# Designing a minibinder against PaaI

The target is the acyl-coenzyme A thioesterase PaaI from Pseudomonadota.

Target sequence: MDADQIAQACAQQMFSHDNVSRTMGMEIVHMACRQSEVTMRVTAEMLNGHQTCHGGQIFSLADSAFAFACNSENESAVASACSIDFLRPAKENDVLTARAQALHQGRRVGIYIVNITNQNQELVAIFKGNSARLNQAVLPPDQRSDS

Starting binder: MSGFFRLFREMLRELAEAGFKEEEEEAFRELKREYGQAYFIARYIIKEFRYFIENGATEEDIERLARLAERYGVSEEEFRELFEEFMEKFRRR

Predicted complex (target, then binder):
Amino acid sequence: MDADQIAQACAQQMFSHDNVSRTMGMEIVHMACRQSEVTMRVTAEMLNGHQTCHGGQIFSLADSAFAFACNSENESAVASACSIDFLRPAKENDVLTARAQALHQGRRVGIYIVNITNQNQELVAIFKGNSARLNQAVLPPDQRSDS
Amino acid sequence: MSGFFRLFREMLRELAEAGFKEEEEEAFRELKREYGQAYFIARYIIKEFRYFIENGATEEDIERLARLAERYGVSEEEFRELFEEFMEKFRRR
Repeated sequence: MDADQIAQACAQQMFSHDNVSRTMGMEIVHMACRQSEVTMRVTAEMLNGHQTCHGGQIFSLADSAFAFACNSENESAVASACSIDFLRPAKENDVLTARAQALHQGRRVGIYIVNITNQNQELVAIFKGNSARLNQAVLPPDQRSDS
Repeated sequence: MSGFFRLFREMLRELAEAGFKEEEEEAFRELKREYGQAYFIARYIIKEFRYFIENGATEEDIERLARLAERYGVSEEEFRELFEEFMEKFRRR
């Protein structure tokens, strides 16, 4: 498999077991090495008392895109630090797209930026995540099994 | 005309039988391997079509999805044909 095929396989593996992303209605729309594109429609259940999408929901979308990107080389990684800047409110029925990409990826530490836009391609938020690799594979062994 | 157009139609027929979202792993495992990135896009488009059955679609919704499909060689005309086919087949009642 080439690098982008590995990224696609890792994301498929992670997403299939990612109850948060699936329950929130996130969908992967593009995977490449150290990159991801994830979309989510804002539902009424995600709104705060000001009729805008709760910041935690936007953070979760960005965090998922970050996770797919930083795990895309079949080297399992977790977040060590994350920050987000909210730039524009999101409203019910907006379709948000999070696009993650590496700014830096060393042997153990990665730094990723995630830009979140709405259906009009307006910037809603910017997220930055620091990743730390765990020296484990994302993909299971060749033989598909429960182990 | 294209691998994506054929992929999408095949997935559409299989999803009509299952009513599923989860791991129909066997049925889709081969499609995932063969089509990779196109599988993600087809899955997302079908999910949006299901949403549209219950909630309606705006022209802006259709244009957005058509642009996404164009990245994989599906013309806007072909995409609108897929949309009409889906709505006719899966419309409740």

All structures and outcomes below are computed predictions, plausible but untested by experiment.

## Helix 3 and its neighbours

The binder's Arg43 and Lys47 form salt bridges with target Glu27, Tyr39 grazes target Gln12, and Glu23 makes no lasting contact. Is E23R+Y39F+R43P+K47M a gain or a loss for binding?

A large predicted loss, so the starting design remains the incumbent, the best so far. No reliable pose emerges. Proline may distort helix 3, and neither salt bridge can survive, but no single substitution can be blamed.

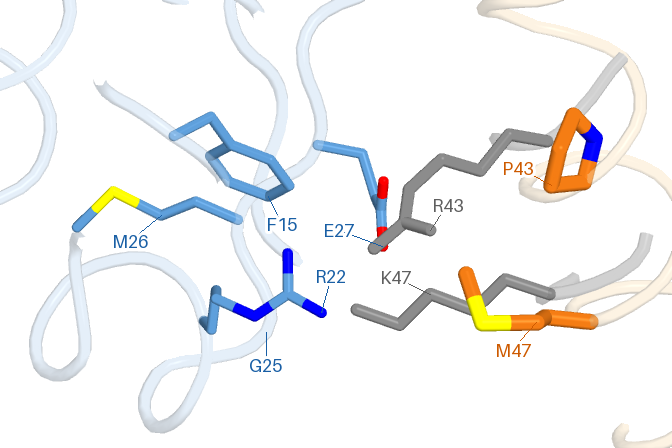
K47M and R43P overlaid on the earlier pose near target Arg22, Gly25 and Glu27, with old side chains gray, new ones orange and target residues blue. The close-ups each come from a single predicted structure, whose polar contacts are dashed; a bond that most other predictions lack is treated as absent in the text.

Binder Lys32 rests against target Gln12, and binder Arg71 pairs with target Glu37. Is K32D+R71K likely to make the binder stickier?

No, it is predicted to be far less sticky, with no settled placement. Either the charge reversal or lysine's shorter reach could be responsible.

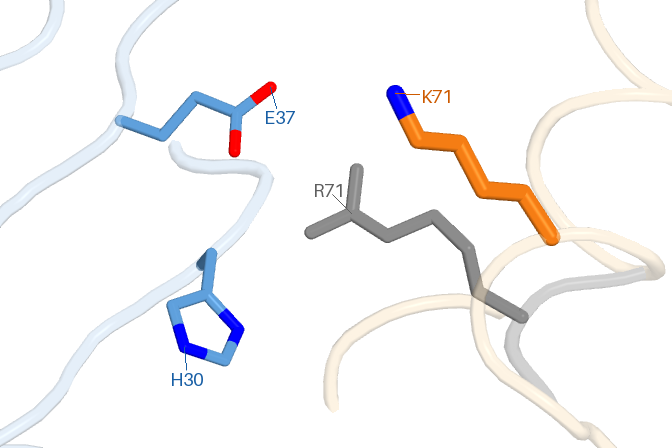
R71K overlaid on the earlier pose near target His30 and Glu37.

Binder Ile41 packs against target Val29. After I41L, does the binder attach better?

Yes, it is predicted to attach better, and I41L is carried forward. Leucine only grazes Val29, so this contact does not explain the gain.

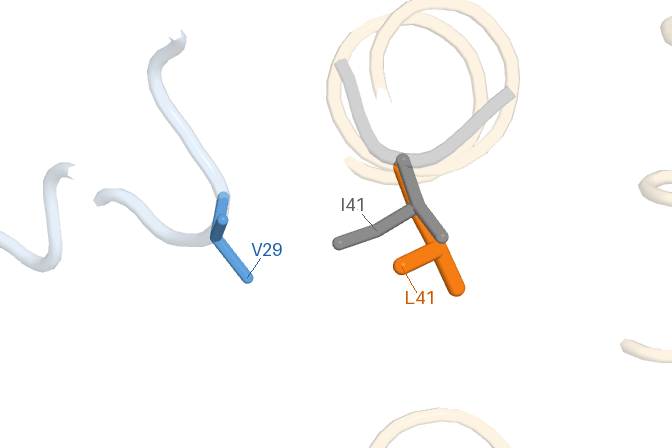
I41L beside target Val29.

Binder Gln37 lies against target Gln8 and His30 and hydrogen-bonds to the backbone of target Met31. Following Q37N, how does the binder compare with the incumbent?

Its modelled binding is far worse. The pose changes, and Asn37 hydrogen-bonds to target Gln101 and Asn115. An amide one carbon shorter may fail to hold the original site in this sequence.

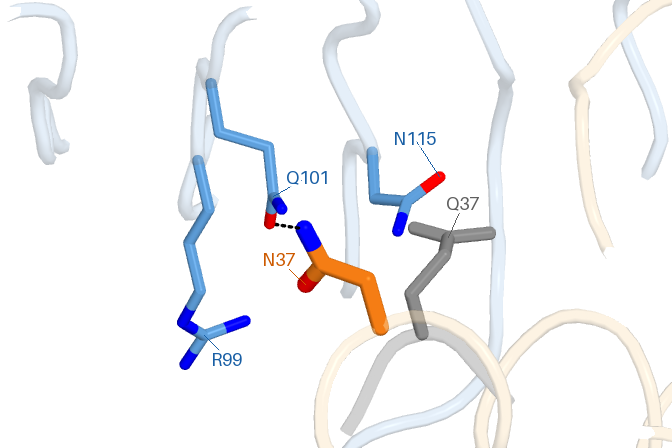
Q37N near target Gln101 and Asn115, with the old binder overlaid on the new pose.

Binder Leu41 brushes target Val29, while binder Arg64 touches target Val95 near the similarly charged target Arg41. Does L41S+R64Q raise binding?

It doesn't; predicted binding falls sharply, leaving no dependable pose. Lost hydrophobic bulk or lost arginine packing may outweigh any relief of repulsion.

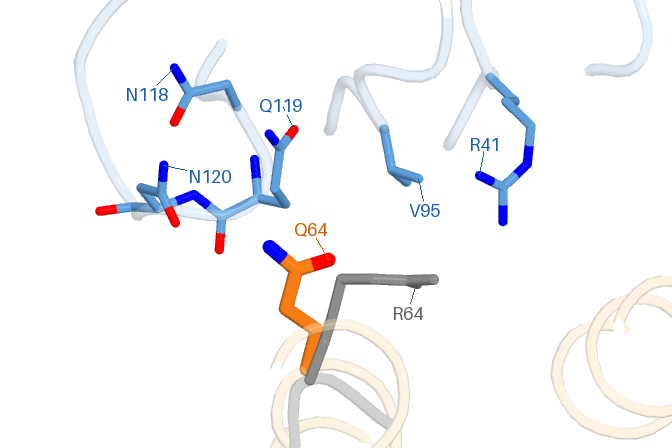
R64Q overlaid on the earlier pose near target Arg41 and Val95.

Suppose Q37L replaced the binder amide that bonds to the target's Met31 backbone. Would this be a poorer binder?

Yes, a much poorer one in the prediction, with no convincing placement. Leucine's side chain cannot hydrogen-bond, which suggests that a polar tip matters here.

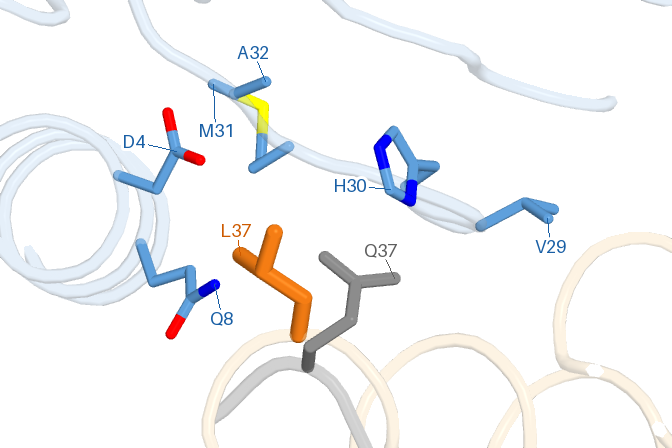
Q37L overlaid on the earlier pose near target Gln8, His30 and Met31.

## The aromatic contacts and the interface edges

Binder Tyr44 covers target Glu27, Val29 and Thr39. On binder helix 4, Asp61 skims target Arg41, Arg64 meets target Val95, and Arg71 pairs with target Glu37. Is Y44E+D61P+R64K+R71A a gain or a loss?

A heavy computed loss, without a clear pose. Possible causes include an acid replacing the ring beside Glu27, a proline in a helix, and a missing salt bridge.

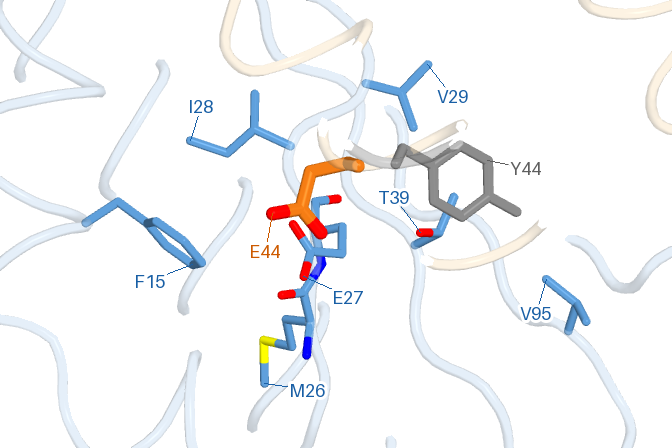
Y44E overlaid on the earlier pose near target Glu27, Val29 and Thr39.

Binder Phe40 nestles among target Gln8, Gln12, Ile28 and Met31, and binder Tyr51 leans on target Arg41. Binder Gly36 grazes those two glutamines, and binder Arg67 grazes target Gln121. Is G36S+F40W+Y51E+R67S likely to be stickier?

No, it is expected to be much less sticky, and its position is unresolved. Tryptophan may overfill the space around Phe40, though the other substitutions could matter as much.

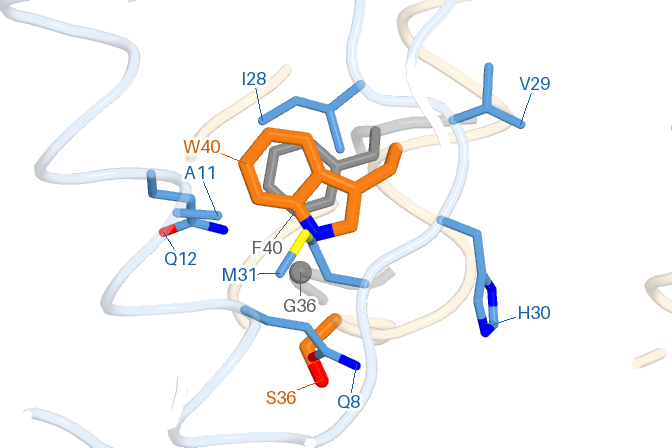
F40W and G36S overlaid on the earlier pose near target Gln8, Gln12, Ile28 and Met31.

R64W removes the binder's positive charge beside target Arg41 and Val95. Does the binder then attach better?

No, it is predicted to attach far less well. No trustworthy pose appears, perhaps because a rigid ring fits poorly where flexible arginine lies.

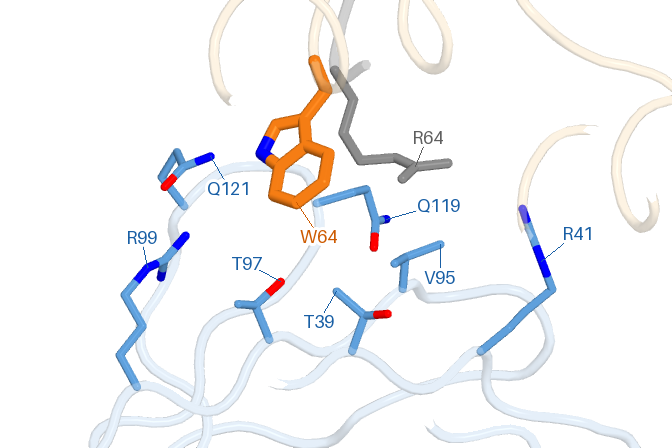
R64W overlaid on the earlier pose near target Arg41, Val95 and Gln119.

The binder's Gln37 and Phe40 both touch target Gln8 and Met31, its Phe52 skims target Arg41, and its Tyr72 has no regular partner. Following Q37H+F40V+F52Y+Y72W, how does binding compare with the incumbent's?

It is computed to be far worse, with no stable placement. Valine may underfill Phe40's niche, or histidine may miss the backbone hydrogen bond.

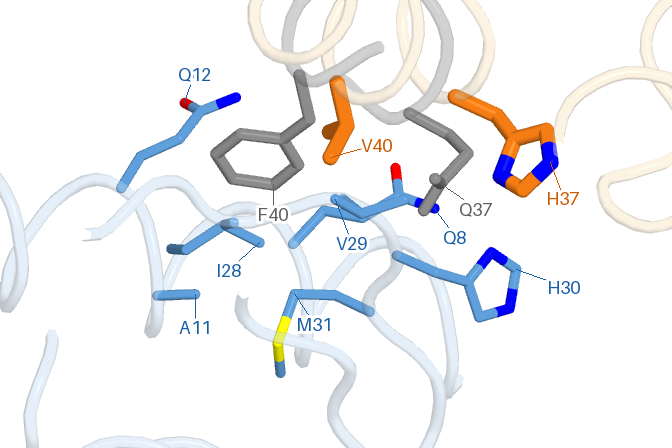
F40V and Q37H overlaid on the earlier pose near target Gln8, Ile28 and Met31.

In the incumbent, the backbone of Lys32 hydrogen-bonds to target Gln12. Does K32S raise binding?

It doesn't; it lowers predicted binding. Ser32 makes no lasting contact, and binder Arg64 leaves target Val95 and Arg41, although binder Tyr39 and Tyr72 pick up target Gln12 and Glu37, respectively. Since the lost bond involves the backbone, the side chain probably acts indirectly.

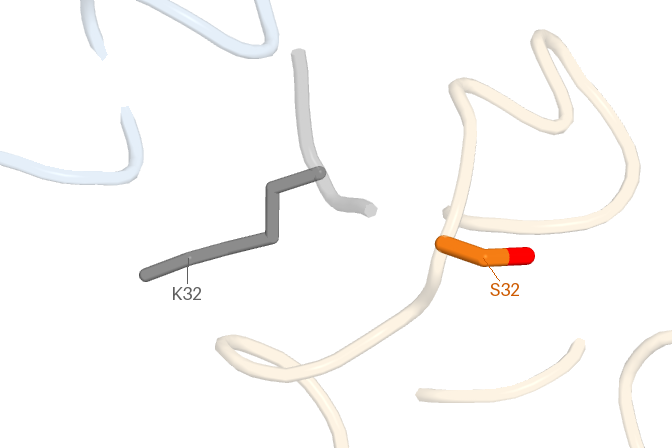
K32S, with the old binder overlaid on the new pose and no target residue near enough to draw.

Suppose R64F put a phenyl ring where the binder's arginine touches target Val95. Would the binder become poorer?

Yes, far poorer by prediction, and no firm pose results. As with tryptophan, this polar neighbourhood seems ill suited to a ring.

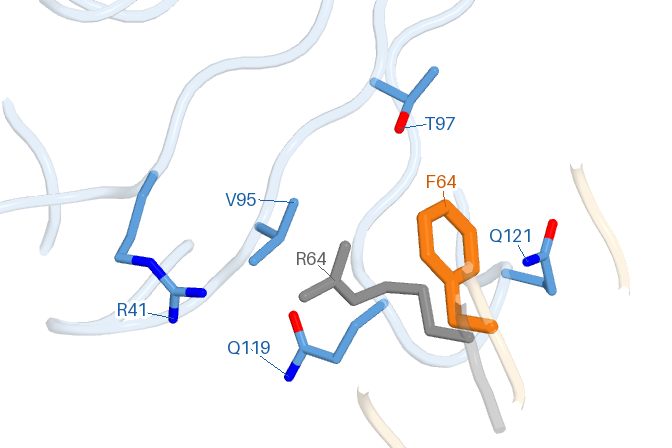
R64F overlaid on the earlier pose near target Arg41 and Val95.

Binder Lys32 bonds to target Gln12, and binder Lys47 to target Glu27 and the Gly25 backbone. Binder Leu41 and Phe52 brush target Val29 and Arg41, respectively. Is K32N+L41I+K47F+F52Y a gain or a loss?

A large modelled loss, with the placement uncertain. Phenylalanine cannot reproduce lysine's polar bonds, but undoing I41L or altering Lys32 may also contribute.

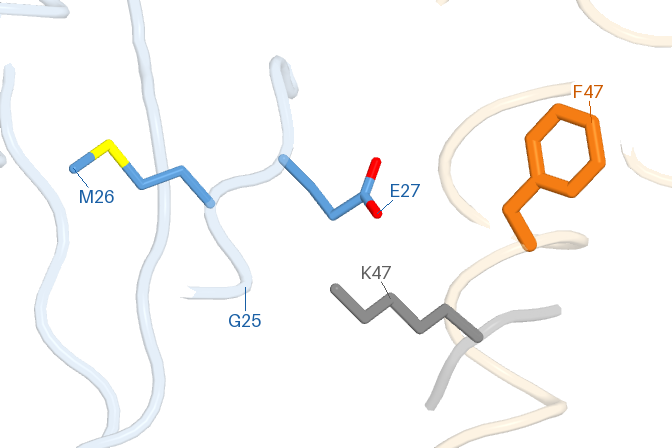
K47F overlaid on the earlier pose near target Gly25 and Glu27.

Binder Tyr51 lies against target Arg41. Is Y51W likely to make the binder stickier?

No, it is predicted to be far less sticky, and lacks a credible pose. The larger ring may not fit, and it has no hydroxyl to offer nearby target Asn93.

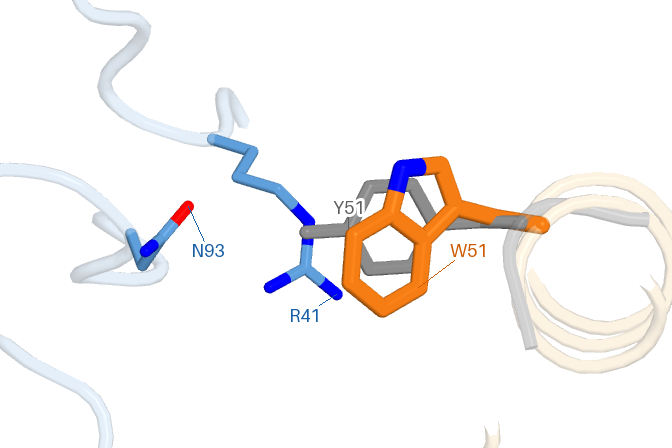
Y51W overlaid on the earlier pose near target Arg41 and Asn93.

## Helix 2 and the target strand from Glu27 to Met31

Binder Gln37 touches target Gln8, His30 and Met31, whereas binder Phe5, Glu34 and Tyr72 have no consistent target partners. After F5V+E34R+Q37N+Y72K, does the binder attach better?

Yes, it is predicted to attach better, and all four substitutions enter the incumbent. Asn37 keeps the bond to Met31's backbone, packs against that residue, and bonds to Gln8 through its own backbone. Lys72 meets target His30 and Glu37, while Val5 and Arg34 stay unengaged. Binder Arg64 loses target Val95, and binder Arg71 loses Glu37. Because Q37N alone fares badly, its companions presumably change how it fits.

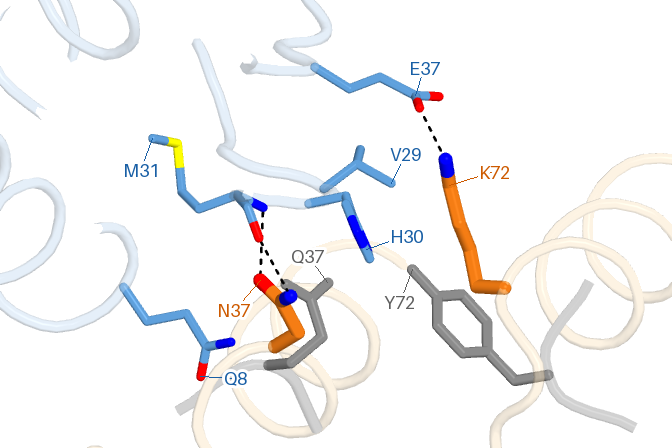
Q37N and Y72K near target Gln8, His30, Met31 and Glu37.

Binder Lys47 pairs with target Glu27, binder Leu68 touches target Val29, binder Arg33 skims target Gln12, and binder Arg29 has no steady partner. Following R29Q+R33Q+K47E+L68F, how does the binder compare with the incumbent?

Its expected binding is far worse, with no defined pose. Repulsion between Glu47 and target Glu27 is a plausible cause, though not tested alone.

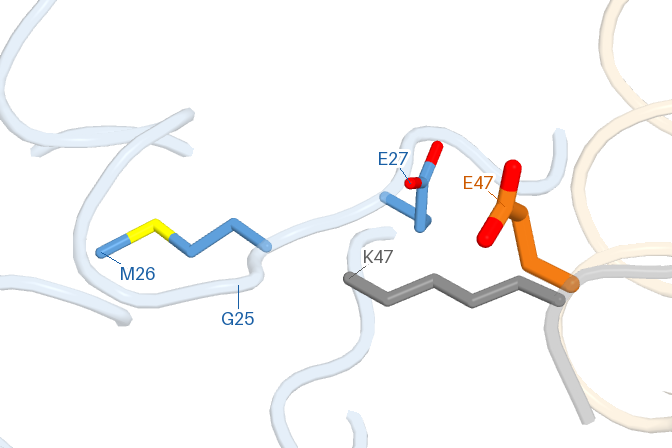
K47E overlaid on the earlier pose near target Gly25 and Glu27.

Neither Glu24 nor Arg29, on binder helix 2, keeps contact with the target. Does E24I+R29Q raise binding?

It does in the prediction, and this variant becomes the incumbent. Neither new residue engages the target. Binder Arg64 regains target Val95 and binder Arg71 regains target Glu37, while binder Leu68 and Lys72 lose their contacts. The helices may settle differently, but no direct contact explains the gain.

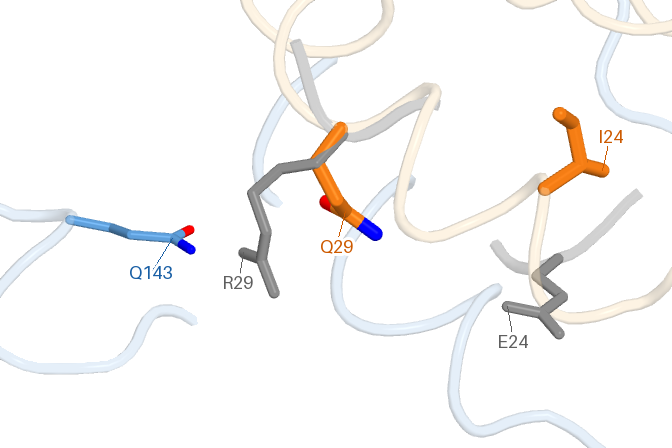
R29Q and E24I with target Gln143.

Binder Asn37 now hydrogen-bonds with target Gln8, His30 and Met31. Suppose N37Q restored the glutamine. Would the binder become poorer?

Yes, much poorer as modelled. Gln37 bonds to target His30 and the Val29 backbone but loses Gln8 and Met31. Binder Lys32, Lys47 and Arg64 also lose their links to target Gln12, Gly25 and Val95, respectively. In this background, the extra carbon seems to nudge the interface out of register.

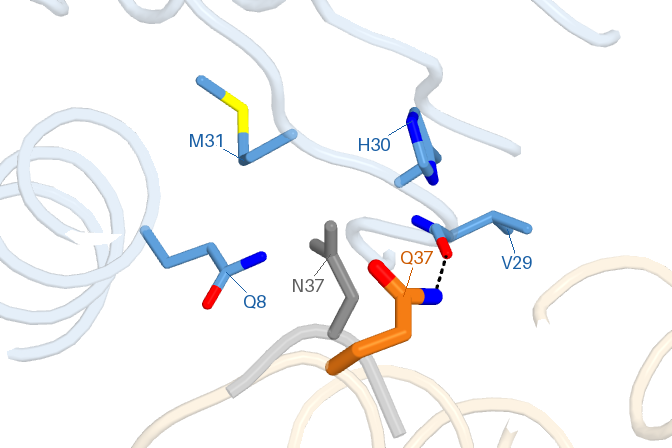
N37Q near target Gln8, Val29, His30 and Met31.

## The whole interface

The best design carries F5V+E24I+R29Q+E34R+Q37N+I41L+Y72K. It is predicted to bind far better than the start, through a confidently modelled interface.

Its sequence: MSGFVRLFREMLRELAEAGFKEEIEEAFQELKRRYGNAYFLARYIIKEFRYFIENGATEEDIERLARLAERKGVSEEEFRELFEEFMEKFRRR

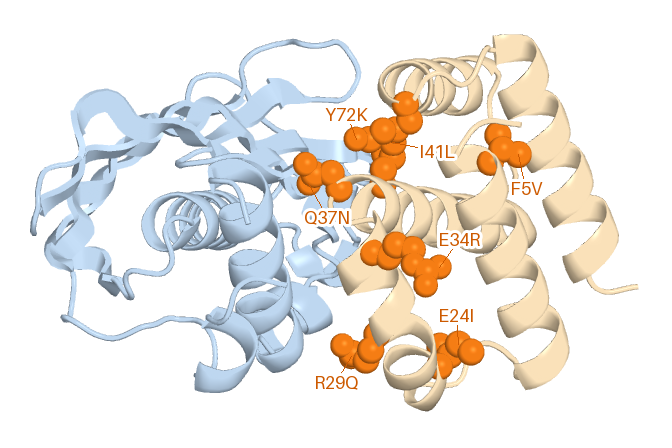
The whole final complex, with the target pale blue, the binder pale orange and side chains that differ from the start as orange spheres.

The predictions favor a binder that lays helix 3 along the target's strand from Glu27 to Met31. Three binder rings supply much of the packing: Phe40 between that strand and the target helix bearing Gln8 and Gln12, Tyr44 over target Val29 and Thr39, and Tyr51 against target Arg41 with a hydrogen bond to Asn93. Binder position 37 does best with an amide whose length suits the surrounding sequence: glutamine in the earlier background, asparagine in the best design.

Complementary charges surround these contacts: binder Arg43 and Lys47 face target Glu27, binder Glu48 faces target Arg41, and binder Arg71 faces target Glu37. Their value, like that of Phe40 and Tyr44, is inferred from contacts or combined substitutions. Single substitutions support keeping the binder's Lys32, Leu41, Tyr51 and Arg64, the last despite a like charge nearby.

The predictions disfavor aromatic rings at binder position 64, tryptophan at 51, leucine at 37 and serine at 32. Less directly, they argue against prolines in the contacting helices and acidic side chains facing target Glu27.